An arginine on one strand of the growth inhibitor PemK, from Candidatus Kaiserbacteria, stands out at the site studied here, offering both a positive charge and a long stem to pack against. The binder is a nanobody, numbered sequentially along its chain. Nothing was measured: all structures and outcomes come from computer prediction.

Target sequence: MTDRRGDVVATLFPFADGVSAKKRPALICAGPWRVTSTIEVCWVVMITTTILKGWPGDLKVPDPTTAGLPVPSIIRTLKLACIDTRNITRTIGTLDKATLAAVQRNIQKRLRG

Starting nanobody: QVQLVESGGGLVQAGGSLRLSCAASGRTFSIGLVGWFRQAPGKEREFVAAIITSNGKTYYADSVKGRFTISRDNAKNTVYLQMNSLKPEDTAVYYCAALLYDDDDQSPLEEDFYWGQGTQVTVSS

Modelled complex:
Amino acid sequence: MTDRRGDVVATLFPFADGVSAKKRPALICAGPWRVTSTIEVCWVVMITTTILKGWPGDLKVPDPTTAGLPVPSIIRTLKLACIDTRNITRTIGTLDKATLAAVQRNIQKRLRG
Amino acid sequence: QVQLVESGGGLVQAGGSLRLSCAASGRTFSIGLVGWFRQAPGKEREFVAAIITSNGKTYYADSVKGRFTISRDNAKNTVYLQMNSLKPEDTAVYYCAALLYDDDDQSPLEEDFYWGQGTQVTVSS
Repeated sequence: MTDRRGDVVATLFPFADGVSAKKRPALICAGPWRVTSTIEVCWVVMITTTILKGWPGDLKVPDPTTAGLPVPSIIRTLKLACIDTRNITRTIGTLDKATLAAVQRNIQKRLRG
Repeated sequence: QVQLVESGGGLVQAGGSLRLSCAASGRTFSIGLVGWFRQAPGKEREFVAAIITSNGKTYYADSVKGRFTISRDNAKNTVYLQMNSLKPEDTAVYYCAALLYDDDDQSPLEEDFYWGQGTQVTVSS
């Protein structure tokens, strides 16, 4: 199993309305894990453009170019999702280890309460 | 559909100024972000500046901070890049690009941008 944590990918990502799925940039923050002979999953957090209203736990992408992102972007750690790796259409870049660790810490804080 | 037309490029001496314009047409009320990018010969296209249409917040690459200013005229659906204190290393084709509003988020994937045809800026020493 190849460690893919820190990869920035383009993937189908369901939105909070529960109906739509769109191709979005996302950071792989955990996994992948083989669940069955045909199913492999990972956990991702959504990447979006910088907007006026931030969410708790948002982190800036420090180097958008290395992450494969054309504009300044943020990692929205509250938009955590489990995806089937078959929905990943491509790898577009990588996130530095320090920022990945900060993302994982924000998720860990939320998991513990 | 959205179309973008850049103008205002040209030849200028180092230390000079230029103002680029990006006129948008089509479904312009759907535009959530407008940016400027540049590409010098033999180099990858790089981000220069962006403005978010809903709140006017601006962003700049470190290489242009303090020298370039992005602004928008909402009535004209036009975004400007005022370039001051120009250097020979600013020589490039400058592209305007727009990202459409999608719900309350905007995807920063490159294929989600609408791109202009580009305008040449040449800074002579």

That arginine is target R24. At the start, the nanobody's CDR3 loop lies across it and the strand carrying target M46 to T49, while framework residues F37 and F47 meet the target's P70–P72 loop. Each step mutates the current lead, the best design so far. Mutations always refer to the nanobody.

## Step 1: Position 113

What does F113Y, adding a hydroxyl to a CDR3 ring, do?

Result: The variant ranks far lower. F113 rests on target P70 and V71, whereas the tyrosine version has no reliable docking position. A polar tip may be hard to accommodate against this nonpolar patch.

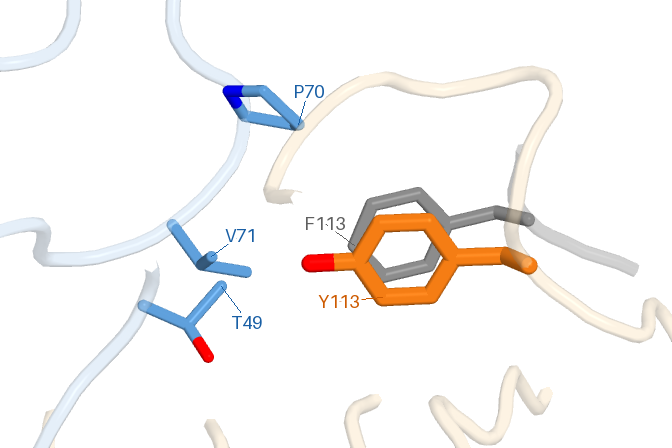
F113Y beside target T49, P70 and V71, with the old side chain gray, the new one orange and target residues blue. Throughout, dashed lines are the polar contacts of just the one model drawn; the text follows the consensus of the predictions, so the two can differ.

## Step 2: Position 107

How does S107L, in CDR3, fare?

Result: Predicted binding is essentially unchanged, so the starting design stays. Serine touches target R24; leucine instead contacts target P25 and I47 to T49, with a backbone hydrogen bond to I47. Nanobody E111 loses its salt bridge to target K23, so gains and losses may cancel.

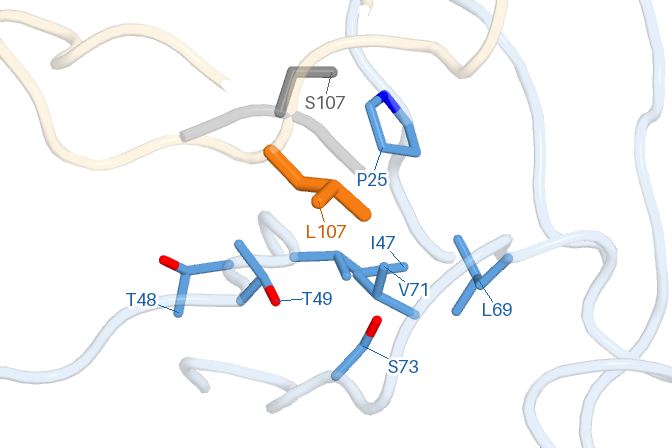
S107L with target P25, I47, T48 and T49 among its neighbours.

## Step 3: Position 101

What follows from Y101R, which puts a positive charge in CDR3?

Result: It ranks higher and becomes the current lead. Neither residue touches the target consistently, and nanobody F113 loses contact with target V71, so the contacts leave this gain unexplained.

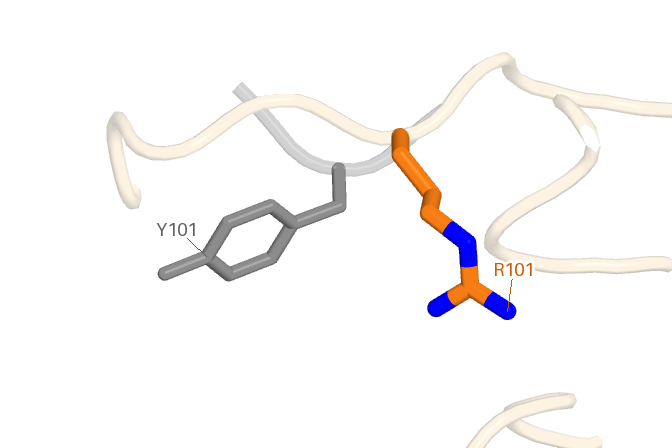
Y101R, with no target residue near enough to be drawn.

## Step 4: Positions 106 and 109

What happens when CDR3 takes Q106V/L109Q?

Result: The pair is predicted to bind far worse. In the lead, Q106 hydrogen-bonds to target R24 and touches M46, while L109 nestles against target A10, K23 and P25. The variant finds no dependable pose. Losing a hydrogen-bonding group or making a nonpolar contact polar could each be responsible.

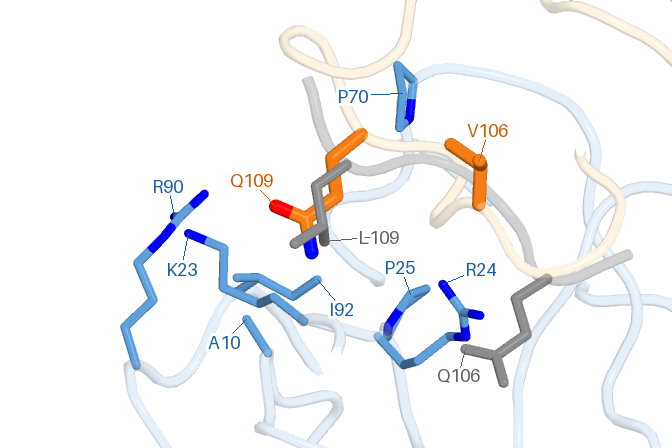
Q106V/L109Q near target A10, K23, R24 and P25.

## Step 5: Position 105

How does D105Y, trading a CDR3 acid for a ring, compare?

Result: This mutation is expected to reduce affinity. D105 forms salt bridges with target R76 and K79 and hydrogen bonds with T48 and T49. Tyrosine instead lies against target R24, M46 and T48. The nanobody shifts, and its D102 and D104 lose salt bridges too, suggesting that the ring is too bulky for the original arrangement.

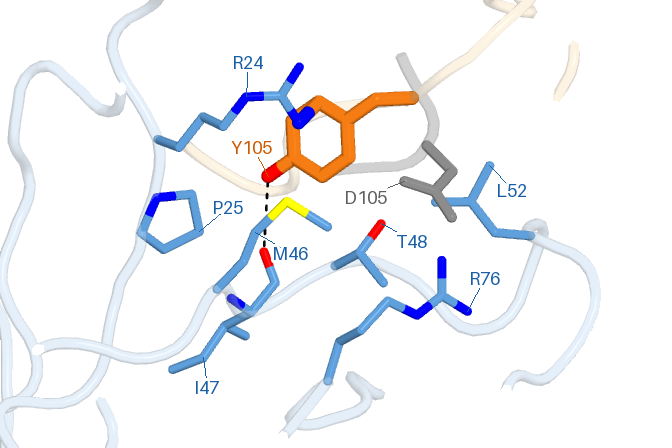
D105Y among target R24, M46, T48 and R76.

## Step 6: Positions 109 and 110

What does L109K/E110R, placing two positive charges in CDR3, do?

Result: It ranks far lower. L109 sits against target A10, K23 and P25, and E110 only grazes target P70; after mutation, the complex cannot be placed with confidence. Repulsion from target K23 and R24 is plausible, as is the loss of leucine's packing.

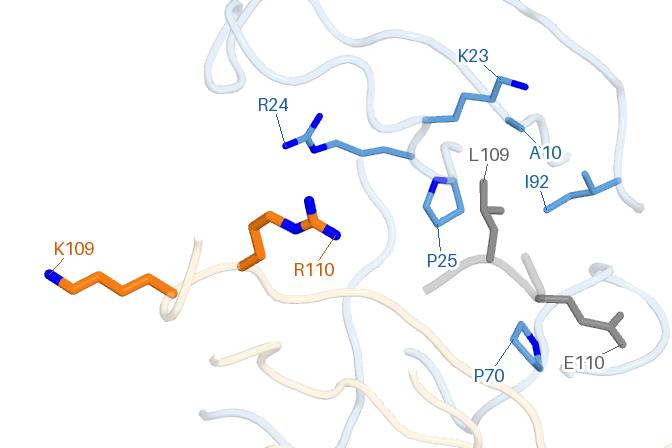
L109K/E110R laid onto the earlier design's pose, near target K23, R24 and P70.

## Step 7: Positions 32 and 113

What comes of G32L/F113L, in CDR1 and CDR3?

Result: The ranking holds about level, and neither is kept. L32 reaches target I51, which glycine does not, but nanobody Y59 lets go of it. L113 touches target P70 just as phenylalanine does, so an aromatic ring seems dispensable there, at least in this pairing.

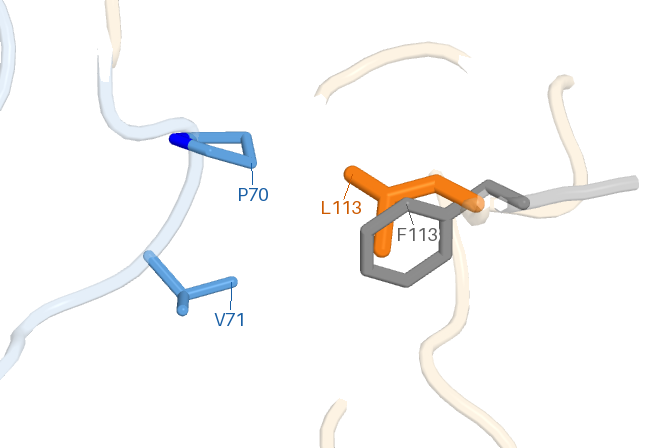
F113L next to target P70 and V71.

## Step 8: Positions 57 and 106

How does K57W/Q106N, in CDR2 and CDR3, fare?

Result: The pair is expected to enhance affinity, and both mutations enter the lead. W57 brushes target I51, whereas lysine has no lasting contact. N106 still leans on target R24 but gives up glutamine's hydrogen bond and its contact with target M46. These changes do not clearly explain the gain, and neither mutation can be credited alone.

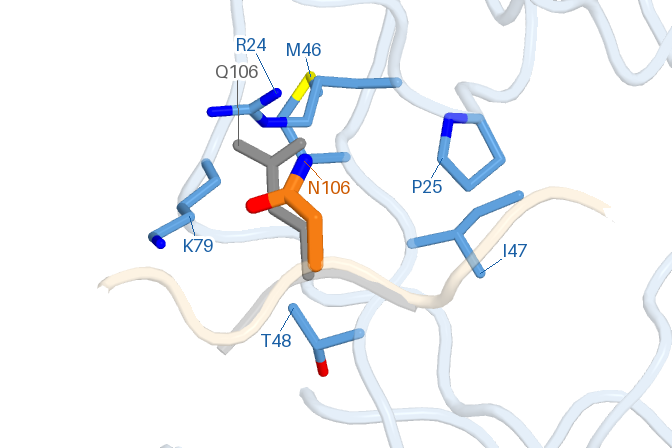
Q106N near target R24, M46 and T48.

## Step 9: Positions 110 and 111

What happens when E110N/E111G removes two CDR3 acids?

Result: Predicted binding is far worse. E110 hardly meets the target, but E111 forms salt bridges with target K23 and R90. The variant has no trustworthy pose. Losing those bridges is the likelier cause, though glycine may also loosen the loop.

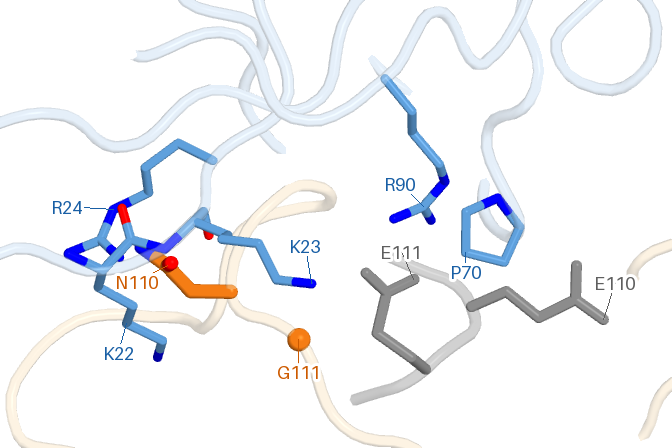
E110N/E111G laid onto the earlier design's pose, near target K23, P70 and R90.

## Step 10: Position 33

What does the larger CDR1 side chain of L33W do?

Result: It ranks higher and is carried forward. Leucine makes no stable contact, while tryptophan reaches target V71. Covering more of this nonpolar loop probably outweighs the lost contact between nanobody E44 and target T65.

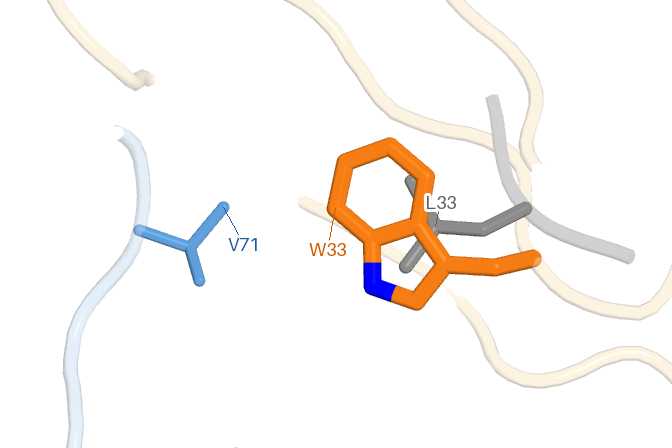
L33W beside target V71.

## Step 11: Positions 104 and 113

How does D104Y/F113V, both in CDR3, compare?

Result: The pair is expected to reduce affinity sharply. D104 forms a salt bridge with target R24; tyrosine lies against target F15 instead. V113 keeps the contact with target P70, while nanobody D105 loses its backbone hydrogen bond to target T49. The broken salt bridge is a reasonable suspect, though valine may contribute.

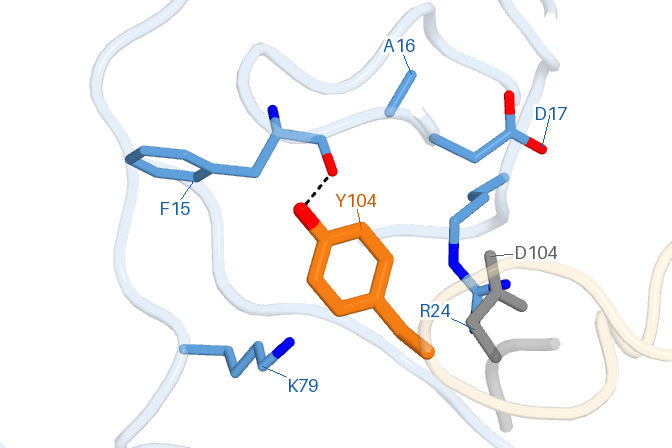
D104Y near target F15, R24 and K79.

## Step 12: Positions 106 and 109

What follows from N106I/L109Y in CDR3?

Result: The variant ranks lower. Position 106 leaves target R24 for backbone hydrogen bonds with T48 and T49, while Y109 retains leucine's partners, target A10, K23 and P25. The pose shifts and nanobody D104 loses its bridge to target R24, a loss the new contacts apparently fail to offset.

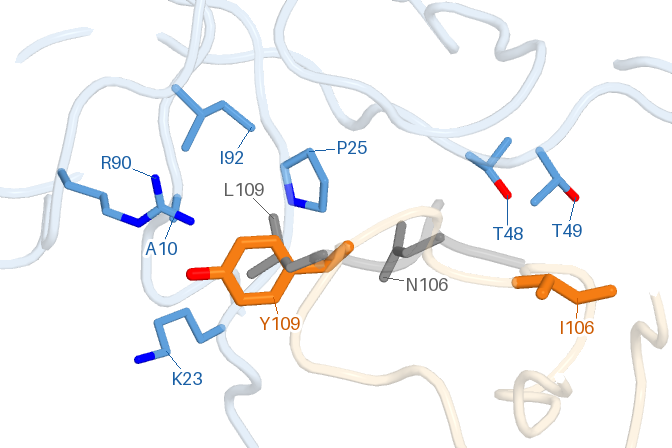
N106I/L109Y near target A10, K23, P25, T48 and T49.

## Step 13: Position 104

What does D104E, lengthening a CDR3 acid by one carbon, do?

Result: It is predicted to bind far worse. Glutamate contacts target W55 in place of aspartate's salt bridge to R24. Nanobody N106 also leaves target R24, and S107 loses its backbone bond to target I47. Since the charge is unchanged, reach and geometry appear to matter.

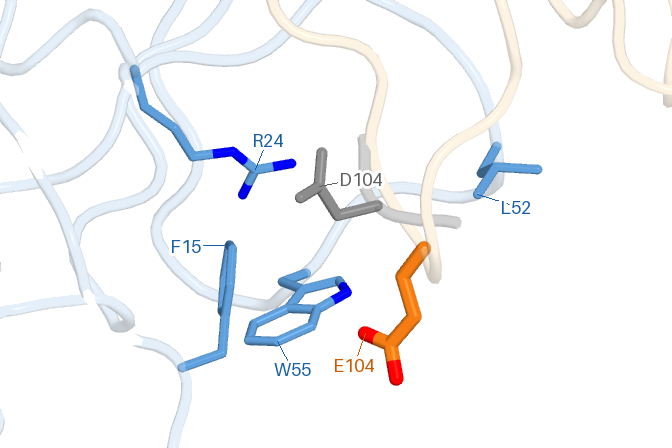
D104E with target F15, R24, L52 and W55.

## Step 14: Positions 58 and 59

How does T58V/Y59K, in CDR2, fare?

Result: This pair ranks far lower. Position 58 stays clear of the target either way. Y59 spans target I51 and P72, whereas lysine keeps only P72. Losing the ring's broad surface may be the cause, though an indirect effect of valine is possible.

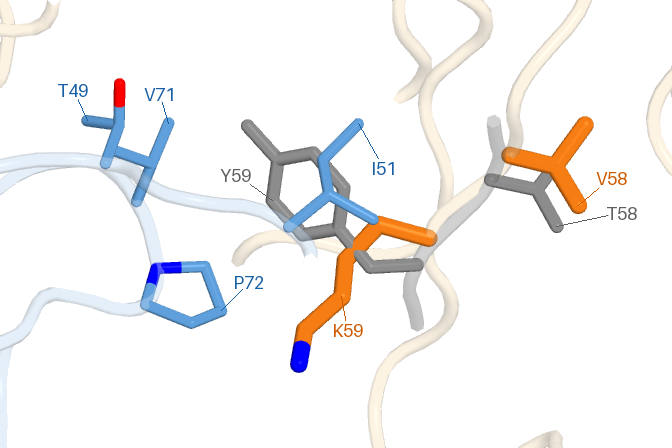
T58V/Y59K near target I51, V71 and P72.

## Step 15: Positions 29 and 106

What comes of F29S/N106H, in CDR1 and CDR3?

Result: The variant is predicted to bind better and takes over as lead. Position 29 has no regular target contact before or after. Histidine keeps asparagine's contact with target R24, adds a hydrogen bond to it and reaches target M46. That could explain the gain, although F29S is not tested separately.

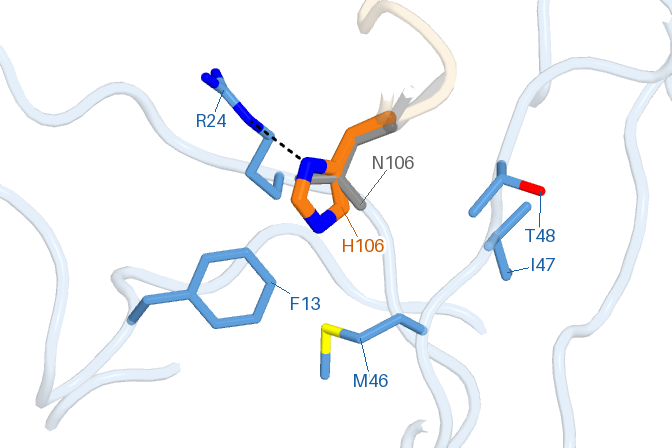
N106H near target F13, R24 and M46.

## Step 16: Position 105

What happens when D105N swaps a CDR3 acid for its amide?

Result: Expected affinity stays about the same, and aspartate is retained. The salt bridge to target K79 gives way to a backbone hydrogen bond with target T49. Charge seems optional here, which fits bulk being the trouble with D105Y.

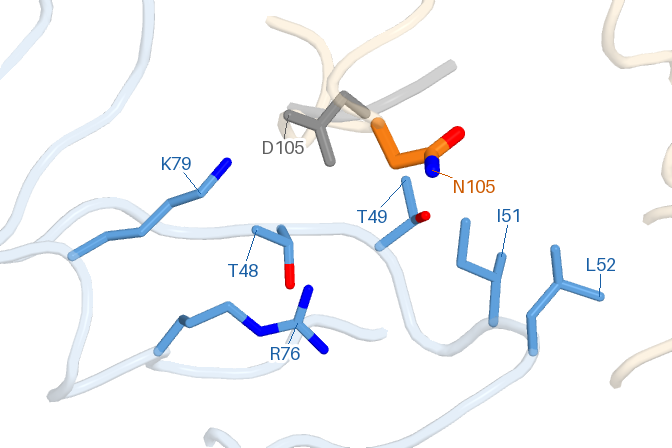
D105N near target T48, T49, R76 and K79.

## What PemK wants

The best design comes from step 15 and carries F29S/L33W/K57W/Y101R/Q106H. It ranks far higher than the start, with a confidently predicted interface.

Final nanobody: QVQLVESGGGLVQAGGSLRLSCAASGRTSSIGWVGWFRQAPGKEREFVAAIITSNGWTYYADSVKGRFTISRDNAKNTVYLQMNSLKPEDTAVYYCAALLRDDDDHSPLEEDFYWGQGTQVTVSS

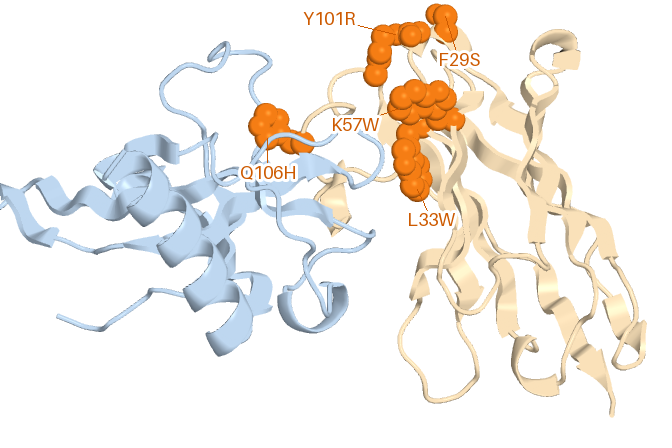
The final complex, with the target pale blue, the nanobody pale orange and side chains that differ from the start as orange spheres.

On the target's I51 and P70–P72 surface, the predictions favor nonpolar and aromatic side chains: nanobody W33, F37, F47, I52, W57, Y59 and F113. Leucine appears tolerable at 113, but tyrosine does not.

Around target K23, R24 and R90, they favor nanobody E111 for salt bridges, L109 for packing and a polar residue such as histidine at 106, though the evidence comes from paired mutations. Nanobody S107 hydrogen-bonds along target I47 to T49, and 105 suits a compact aspartate or asparagine. Aspartate is preferred at 104, even though its bridge to target R24 is not a steady feature of the final model. R101 also helps, for no visible reason.

The predictions argue against longer or bulkier residues at nanobody 104 and 105, and more tentatively against polar or positive residues at 109, stripping the acids from 110 and 111, or replacing the ring at 59.